The target was a DUF3293 domain-containing protein from Acetobacter, possibly a single domain of it: MGRVRVLSPALFRAYCLTAYRAGALDVRVGRRARNVTERGDIVFLSACNPGGRRYPDRWNGRMMERLSEQLRRYDYIAGEGRLGRWAESLVAARMPLAKSLCLARLFRQNGVVLVRRDQIARLILLR

The starting binder was a nanobody, numbered sequentially along its chain: DVQLQASGGGSVQAGGSLRLSCVASQNIFDFFSMGWYRQVPGSQRERVALINNANTRYAGSVEGRFTISRDNAKNSIYLQMNNLKPEDSAVYYCRANYTGYYWGQGTQVTVSS

This is the structural model for those sequences.
């Protein structure tokens, strides 16, 4: 049944080097999140560039609008993932991890970045 | 850090209206949410209204009478309070949900019979 999604070493390294930024949050996979004083899950989630393939900005914008409709009951803020000159729109949302993974699958993403107070930020891959 | 300045409180007779304002020191689009809370002496603060990037939410006791709104250009949220009742008398606080919770100073609302 459950096959763990496998990333190439280069793609995994890119996730670990990416800065996930939204509002005061500036988070990297494998490091403790700063500026998180409230308990509960924060999830970084995108609908852009499914499968890591670059898509046109207009298309990515429409996907982010559709993601926002799915997030209507949750508190979220706009942000970006940045690695050098590369940047991708995303959101940071206060929502349950399980729901965020359902949305990541819907938008054909590889996973989400989970942030909790006083914990190392984690990349959670879809199965 | 985040500073919030609430204003617009005052005294009105029952059935009257007031509009509260809360100005933030930075871009409120970057907050997870903002809201209005109220407190009477001896009680805990209760949430009155919440606004985020997607929607608004209200306590049942004020739904249909109060409207929360925001103006990102002015970094402000507002609470339009209509058909006020003596039970609405309280100190009203604005709050921002950002890196944690940040509170403004209170503004008194007094509704007389």
């Amino acid at each position: 049944m459950g096959r763990v999604r496998v990333l190439s070493p280069a793609l995994f390294r890119a996730y670990c080097l990416t800065a996930y930024r939204a509002g005061a949050l500036d988070v990297r996979v494998g490091r403790r999140a700063r500026n998180v004083t409230e308990r509960g899950d924060i999830v970084f989630l995108s609908a852009c560039n499914p499968g890591g393939r670059r898509y046109p900005d207009r298309w990515n914008g429409r996907m982010m609008e559709r993601l926002s409709e799915q997030l209507r009951r949750y508190d979220y803020i706009a942000g970006e993932g940045r690695l050098g000159r590369w940047a991708e729109s995303l959101v940071a949302a206060r929502m349950p991890l399980a729901k965020s993974l359902c949305l990541a699958r819907l938008f054909r993403q590889n996973g989400v970045v989970l942030v909790r107070r006083d914990q190392i930020a984690r990349l959670i891959l879809l199965r | 850090d985040v500073q919030l300045q609430a204003s617009g409180g005052g005294s009105v007779q029952a059935g009257g209206s007031l509009r509260l304002s809360c100005v933030a020191s930075q871009n409120i689009f970057d907050f997870f949410s903002m809201g209005w809370y109220r407190q009477v002496p001896g009680s805990q603060r209760e949430r009155v209204a919440l606004i985020n990037n997607a929607n608004t939410r209200y306590a049942g006791s004020v739904e249909g009478r109060f409207t929360i709104s925001r103006d990102n250009a002015k970094n402000s949220i507002y609470l339009q309070m209509n058909n006020l009742k003596p039970e609405d008398s309280a100190v009203y606080y604005c709050r921002a949900n950002y890196t944690g919770y940040y509170w403004g100073q209170g503004t008194q609302v007094t509704v007389s019979s």

All structures and binding outcomes here were computed predictions, with no experiment behind them.

## Mutant 1: N55I

We began in the binder's CDR2, where Asn55 made a hydrogen bond to the backbone of target Arg72. Probably, the model said, N55I left the binder holding the target just as tightly. The isoleucine rested against Arg72 instead, suggesting that a nonpolar contact could stand in for the bond. The starting design remained the incumbent.

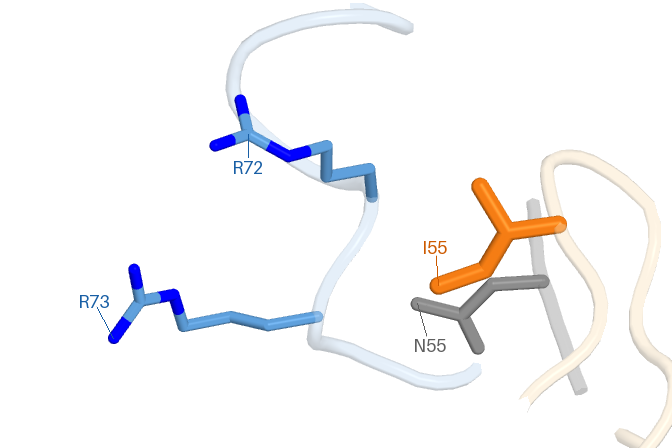
N55I beside target Arg72 and Arg73, with the old side chain gray, the new one orange and the target's residues blue. These views use one predicted model apiece and draw its polar contacts as dashes; only those that persist from model to model count as bonds in the text.

## Mutant 2: N53Y

Nearby, binder Asn53 lay against target Tyr76 and hydrogen-bonded to its backbone. Here was the computed call for N53Y: binding was down. The mutant had no reliable docked structure, so I could only infer that a rigid aromatic ring was awkward to fit here. The edit was dropped.

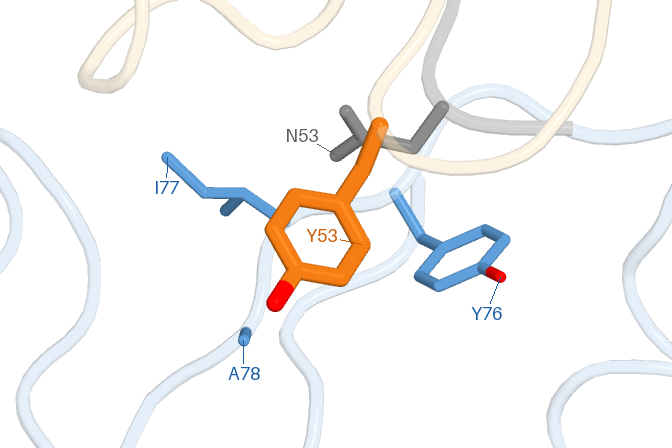
N53Y with target Tyr76, Ile77 and Ala78.

## Mutant 3: D30Y

Over in CDR1, binder Asp30 leaned on target Gly23. On this prediction, D30Y made binding weaker. The model could not place the mutant with confidence; perhaps tyrosine was too bulky so near the target's backbone. Asp30 stayed.

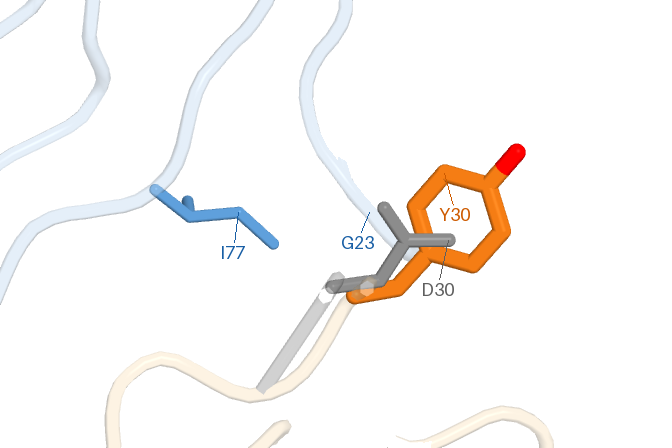
D30Y with target Gly23 and Ile77.

## Mutant 4: Y98S

In CDR3, binder Tyr98 sat against target Ala24 and hydrogen-bonded to its backbone. The Y98S mutant was predicted to be far better able to bind the target, and it became the incumbent.

Ser98 used its own backbone to hydrogen-bond to target Arg94. Binder Thr99 now reached target Ala24 and Leu25, and binder Phe32 also met Leu25. In exchange, binder Asn53 stopped packing against target Tyr76, and binder Gly100 lost a backbone hydrogen bond to target Thr37. My reading was that the big ring had propped the loop away, and a small, neutral side chain let its neighbors settle in.

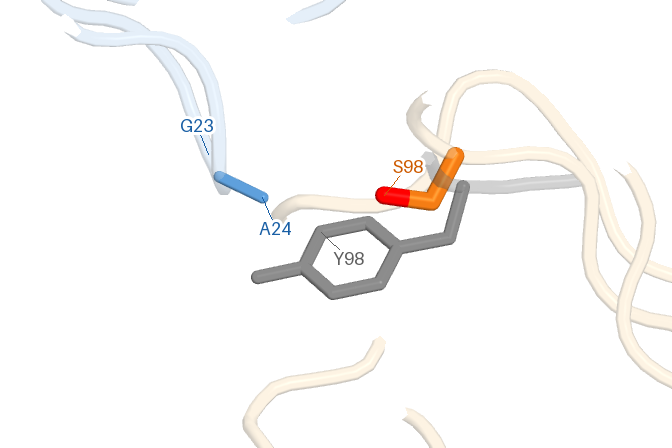
Y98S with target Gly23 and Ala24.

## Mutant 5: N52Y

Back in CDR2, binder Asn52 hydrogen-bonded to target Asp75. Once N52Y was made, the binder was expected to grip far more loosely than the incumbent. No dependable pose emerged. Asparagine's compact amide suits a nearby carboxylate, and tyrosine likely both broke that pairing and crowded the site. The edit was discarded.

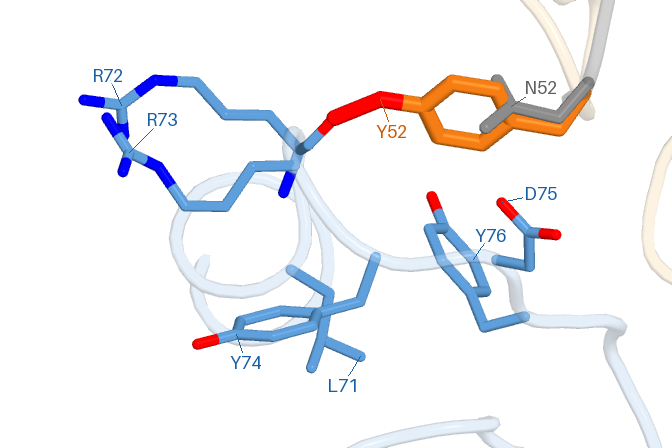
N52Y with the target stretch from Leu71 to Tyr76, including Asp75.

## Mutant 6: G100T

Binder Gly100, in CDR3, only grazed target Thr37, Glu38 and Arg94. Probably, going by the model, G100T left binding just as tight. The threonine hydrogen-bonded to target Thr37, and binder Thr99 picked up target Val36. But binder Phe32 lost touch with target Leu25, and binder Tyr101 lost its hydrogen bond to target Glu38. Gains and losses seemed to cancel, and Gly100 stayed.

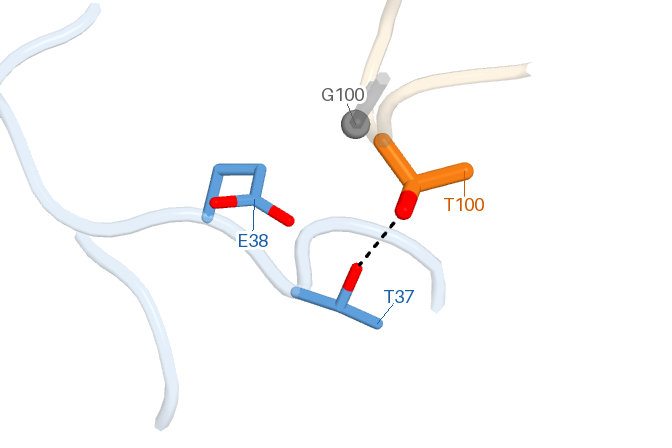
G100T with target Thr37 and Glu38.

## Mutant 7: N97S

Also in CDR3, binder Asn97 hydrogen-bonded to target Arg94. The computed call for N97S was that binding was flat. Serine made a hydrogen bond to the same arginine, so either small, neutral polar group apparently served. The incumbent stood.

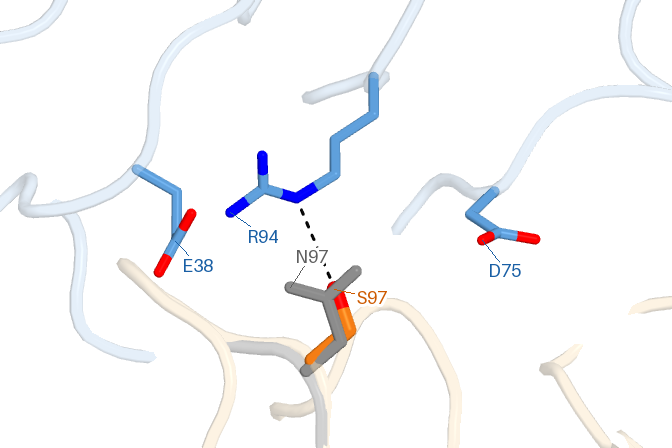
N97S with target Glu38, Asp75 and Arg94.

## Mutant 8: D30Y

D30Y came up again, now alongside Ser98, with binder Asp30 still resting on target Gly23. On this prediction, the edit made binding far weaker. Tyr30 kept the Gly23 contact, and binder Ser33 gained a hydrogen bond to target Asp75, while binder Tyr101 lost its bond to target Glu38. Those shifts did not explain so large a fall, but tyrosine had now fared badly in both backgrounds. Asp30 was retained.

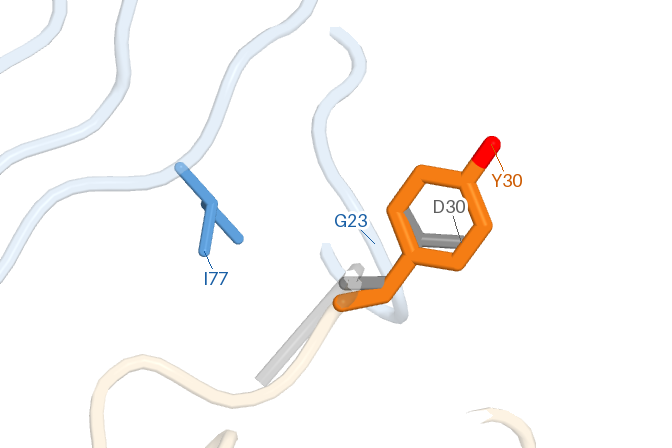
D30Y, in the Ser98 background, with target Gly23 and Ile77.

## Mutant 9: Y101W

Binder Tyr101, in CDR3, both packed against target Glu38 and hydrogen-bonded to it. The Y101W mutant was computed to be less able to bind the target. Tryptophan kept both interactions, so the contacts offered no explanation, although its larger ring might have fitted less comfortably. The edit was set aside.

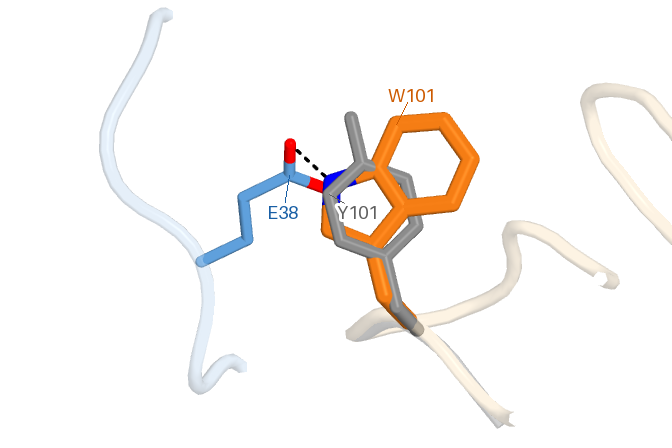
Y101W beside target Glu38.

## Mutant 10: S98D

Next was binder Ser98, whose backbone hydrogen-bonded to target Arg94. With S98D made, the binder was predicted to grip far more loosely than the incumbent, and its position on the target became uncertain. Being small was evidently not enough. Aspartate may have put a charge near nonpolar target Ala24, where shedding water would be costly. Ser98 stayed.

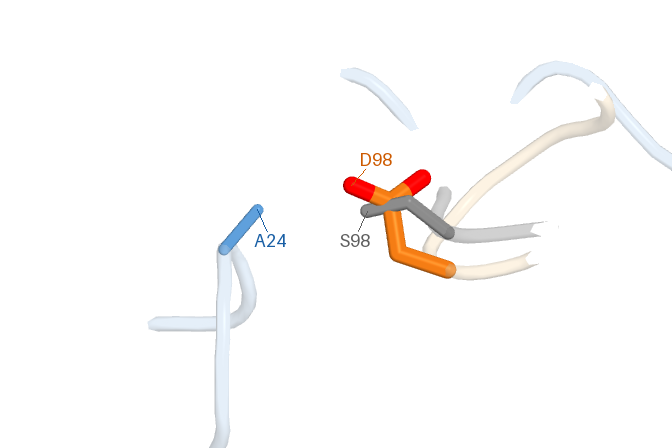
S98D beside target Ala24.

## Mutant 11: F32E

Binder Phe32, in CDR1, nestled among target Leu25, Ile42, Asp75, Tyr76, Ile77, Ala92, Ala93 and Arg94. In all probability, by the model's account, F32E left the binder holding on far less tightly. No trustworthy complex was found. Glutamate presumably gave up the ring's packing and brought a charge into a largely hydrophobic pocket, which the neighboring Arg94 could not make up for. Phe32 was kept.

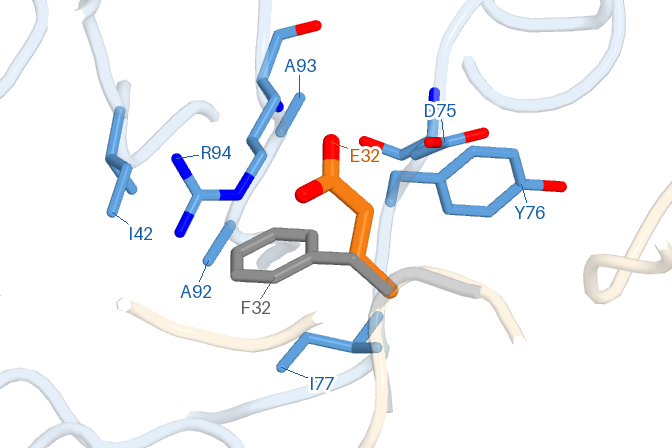
F32E, laid onto the earlier design's pose, with target Ile42, Asp75, Tyr76, Ile77, Ala92, Ala93 and Arg94.

## Mutant 12: N97D

We returned to binder Asn97 and its hydrogen bond to target Arg94. Here was the call for N97D: predicted binding was up, and this mutant became the incumbent, carrying Ser98 with it.

Asp97 lay against Arg94 and formed a salt bridge with it. That apparently outweighed both the like charge of nearby target Asp75 and the loss of binder Tyr101's hydrogen bond to target Glu38. Since neutral serine had made no difference here, the negative charge was the likely source of the gain.

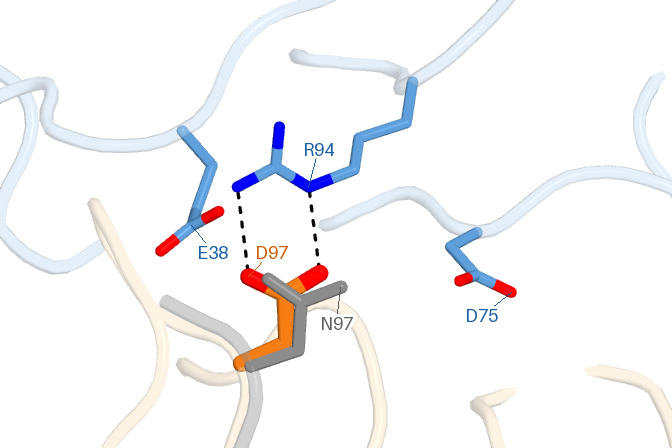
N97D with target Glu38, Asp75 and Arg94.

## Mutant 13: F29N

Binder Phe29, in CDR1, merely brushed target Ile77. On this prediction, F29N made binding no different. Asparagine was just as remote, suggesting that this position contributed little to the interface. The incumbent was unchanged.

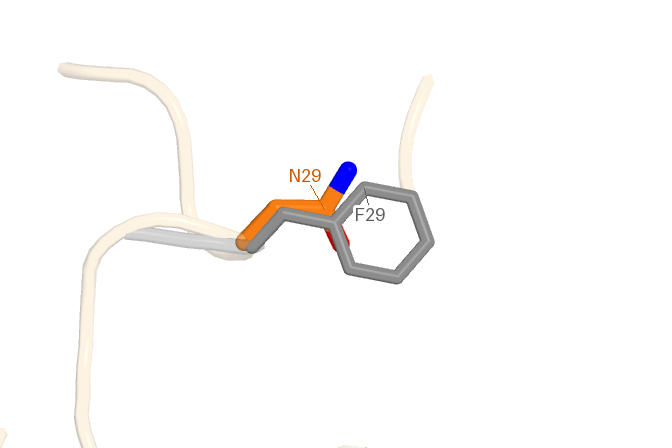
F29N, with no target residue close enough to be drawn.

## Mutant 14: F32R

Binder Phe32 still filled the pocket that included target Leu25, Ile42, Ile77 and Ala92, with Asp75 also in contact. The F32R mutant was predicted to be far less able to bind the target, and the model settled on no convincing arrangement. Both signs of charge had now fared very poorly here, which pointed to a need for hydrophobic filling. Phe32 stayed again.

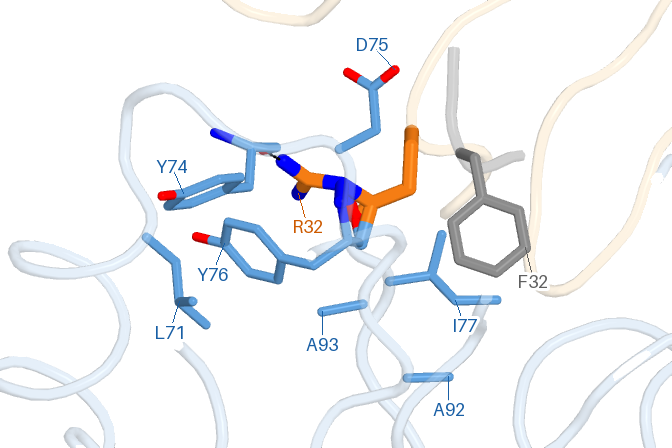
F32R with target Leu71, Tyr74, Asp75, Tyr76, Ile77, Ala92 and Ala93.

## Mutant 15: Y101F

In this incumbent, binder Tyr101 only packed against target Glu38. Once Y101F was made, the binder was expected to grip about as tightly as before. Phenylalanine preserved that packing, so the hydroxyl looked dispensable. Together with the tryptophan result, this suggested that a single ring suited the spot. Tyr101 remained.

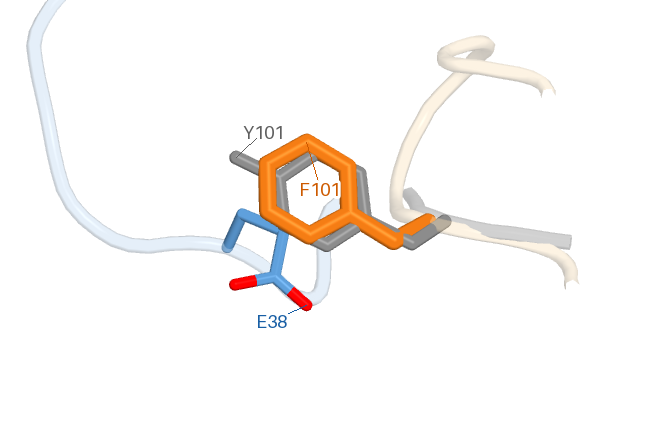
Y101F beside target Glu38.

## Mutant 16: F31M

Binder Phe31, in CDR1, made only glancing contact with target Tyr76 and Ile77. Probably, the model indicated, F31M left binding just as tight. Methionine skimmed the same residues, so this ring, unlike its neighbor Phe32, seemed to do little for the interface. The edit was not carried forward.

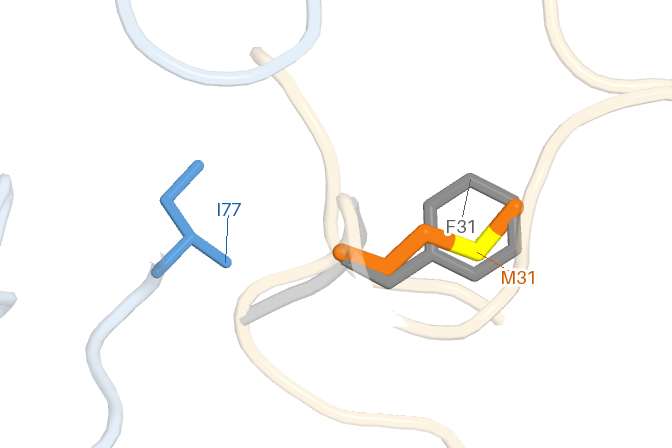
F31M near target Ile77.

## Mutant 17: N53M

Binder Asn53 still hydrogen-bonded to the backbone of target Tyr76. The computed call for N53M was that binding was flat. Methionine replaced the bond with packing against Tyr76. The bond therefore looked replaceable, and tyrosine's earlier trouble more likely came from its bulk and stiffness, although that edit was made in a different background. The incumbent held.

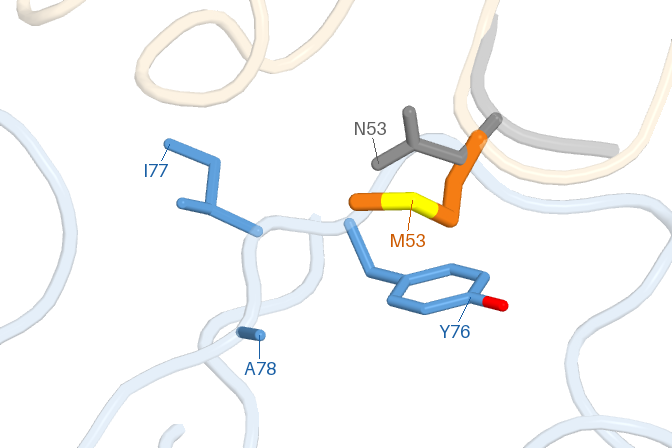
N53M with target Tyr76, Ile77 and Ala78.

## What the predictions favored

The best design combined Y98S and N97D. It had a confidently modelled interface and was predicted to bind far better than the start.

Its sequence was: DVQLQASGGGSVQAGGSLRLSCVASQNIFDFFSMGWYRQVPGSQRERVALINNANTRYAGSVEGRFTISRDNAKNSIYLQMNNLKPEDSAVYYCRADSTGYYWGQGTQVTVSS

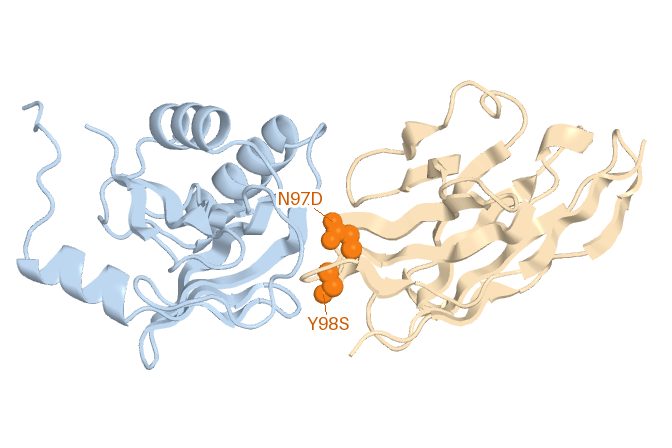
The whole final complex, with the target pale blue, the binder pale orange and the side chains that differ from the start shown as orange spheres.

So what did this target want? The predictions favored a hydrophobic ring at binder position 32, seated among target Leu25, Ile42, Ile77 and Ala92, and a compact hydrogen-bonding side chain at 52 facing target Asp75. In CDR3 they favored a negative charge at 97 to pair with target Arg94, and a small, neutral residue at 98, which seemed to let binder Thr99 reach target Ala24 and Leu25. Binder Thr99 also held target Asn35 and Thr37, while binder Ala54 and Arg57 met target Arg72 and Arg73, though none of these was varied.

Binder position 101 did equally well with tyrosine or phenylalanine against target Glu38. Positions 29, 31, 55 and 100 tolerated the edits tried, as 53 tolerated methionine, all without predicted gain. The things to avoid, on these predictions, were either charge at 32, aspartate or tyrosine at 98, tyrosine at 30, 52 or 53, and tryptophan at 101.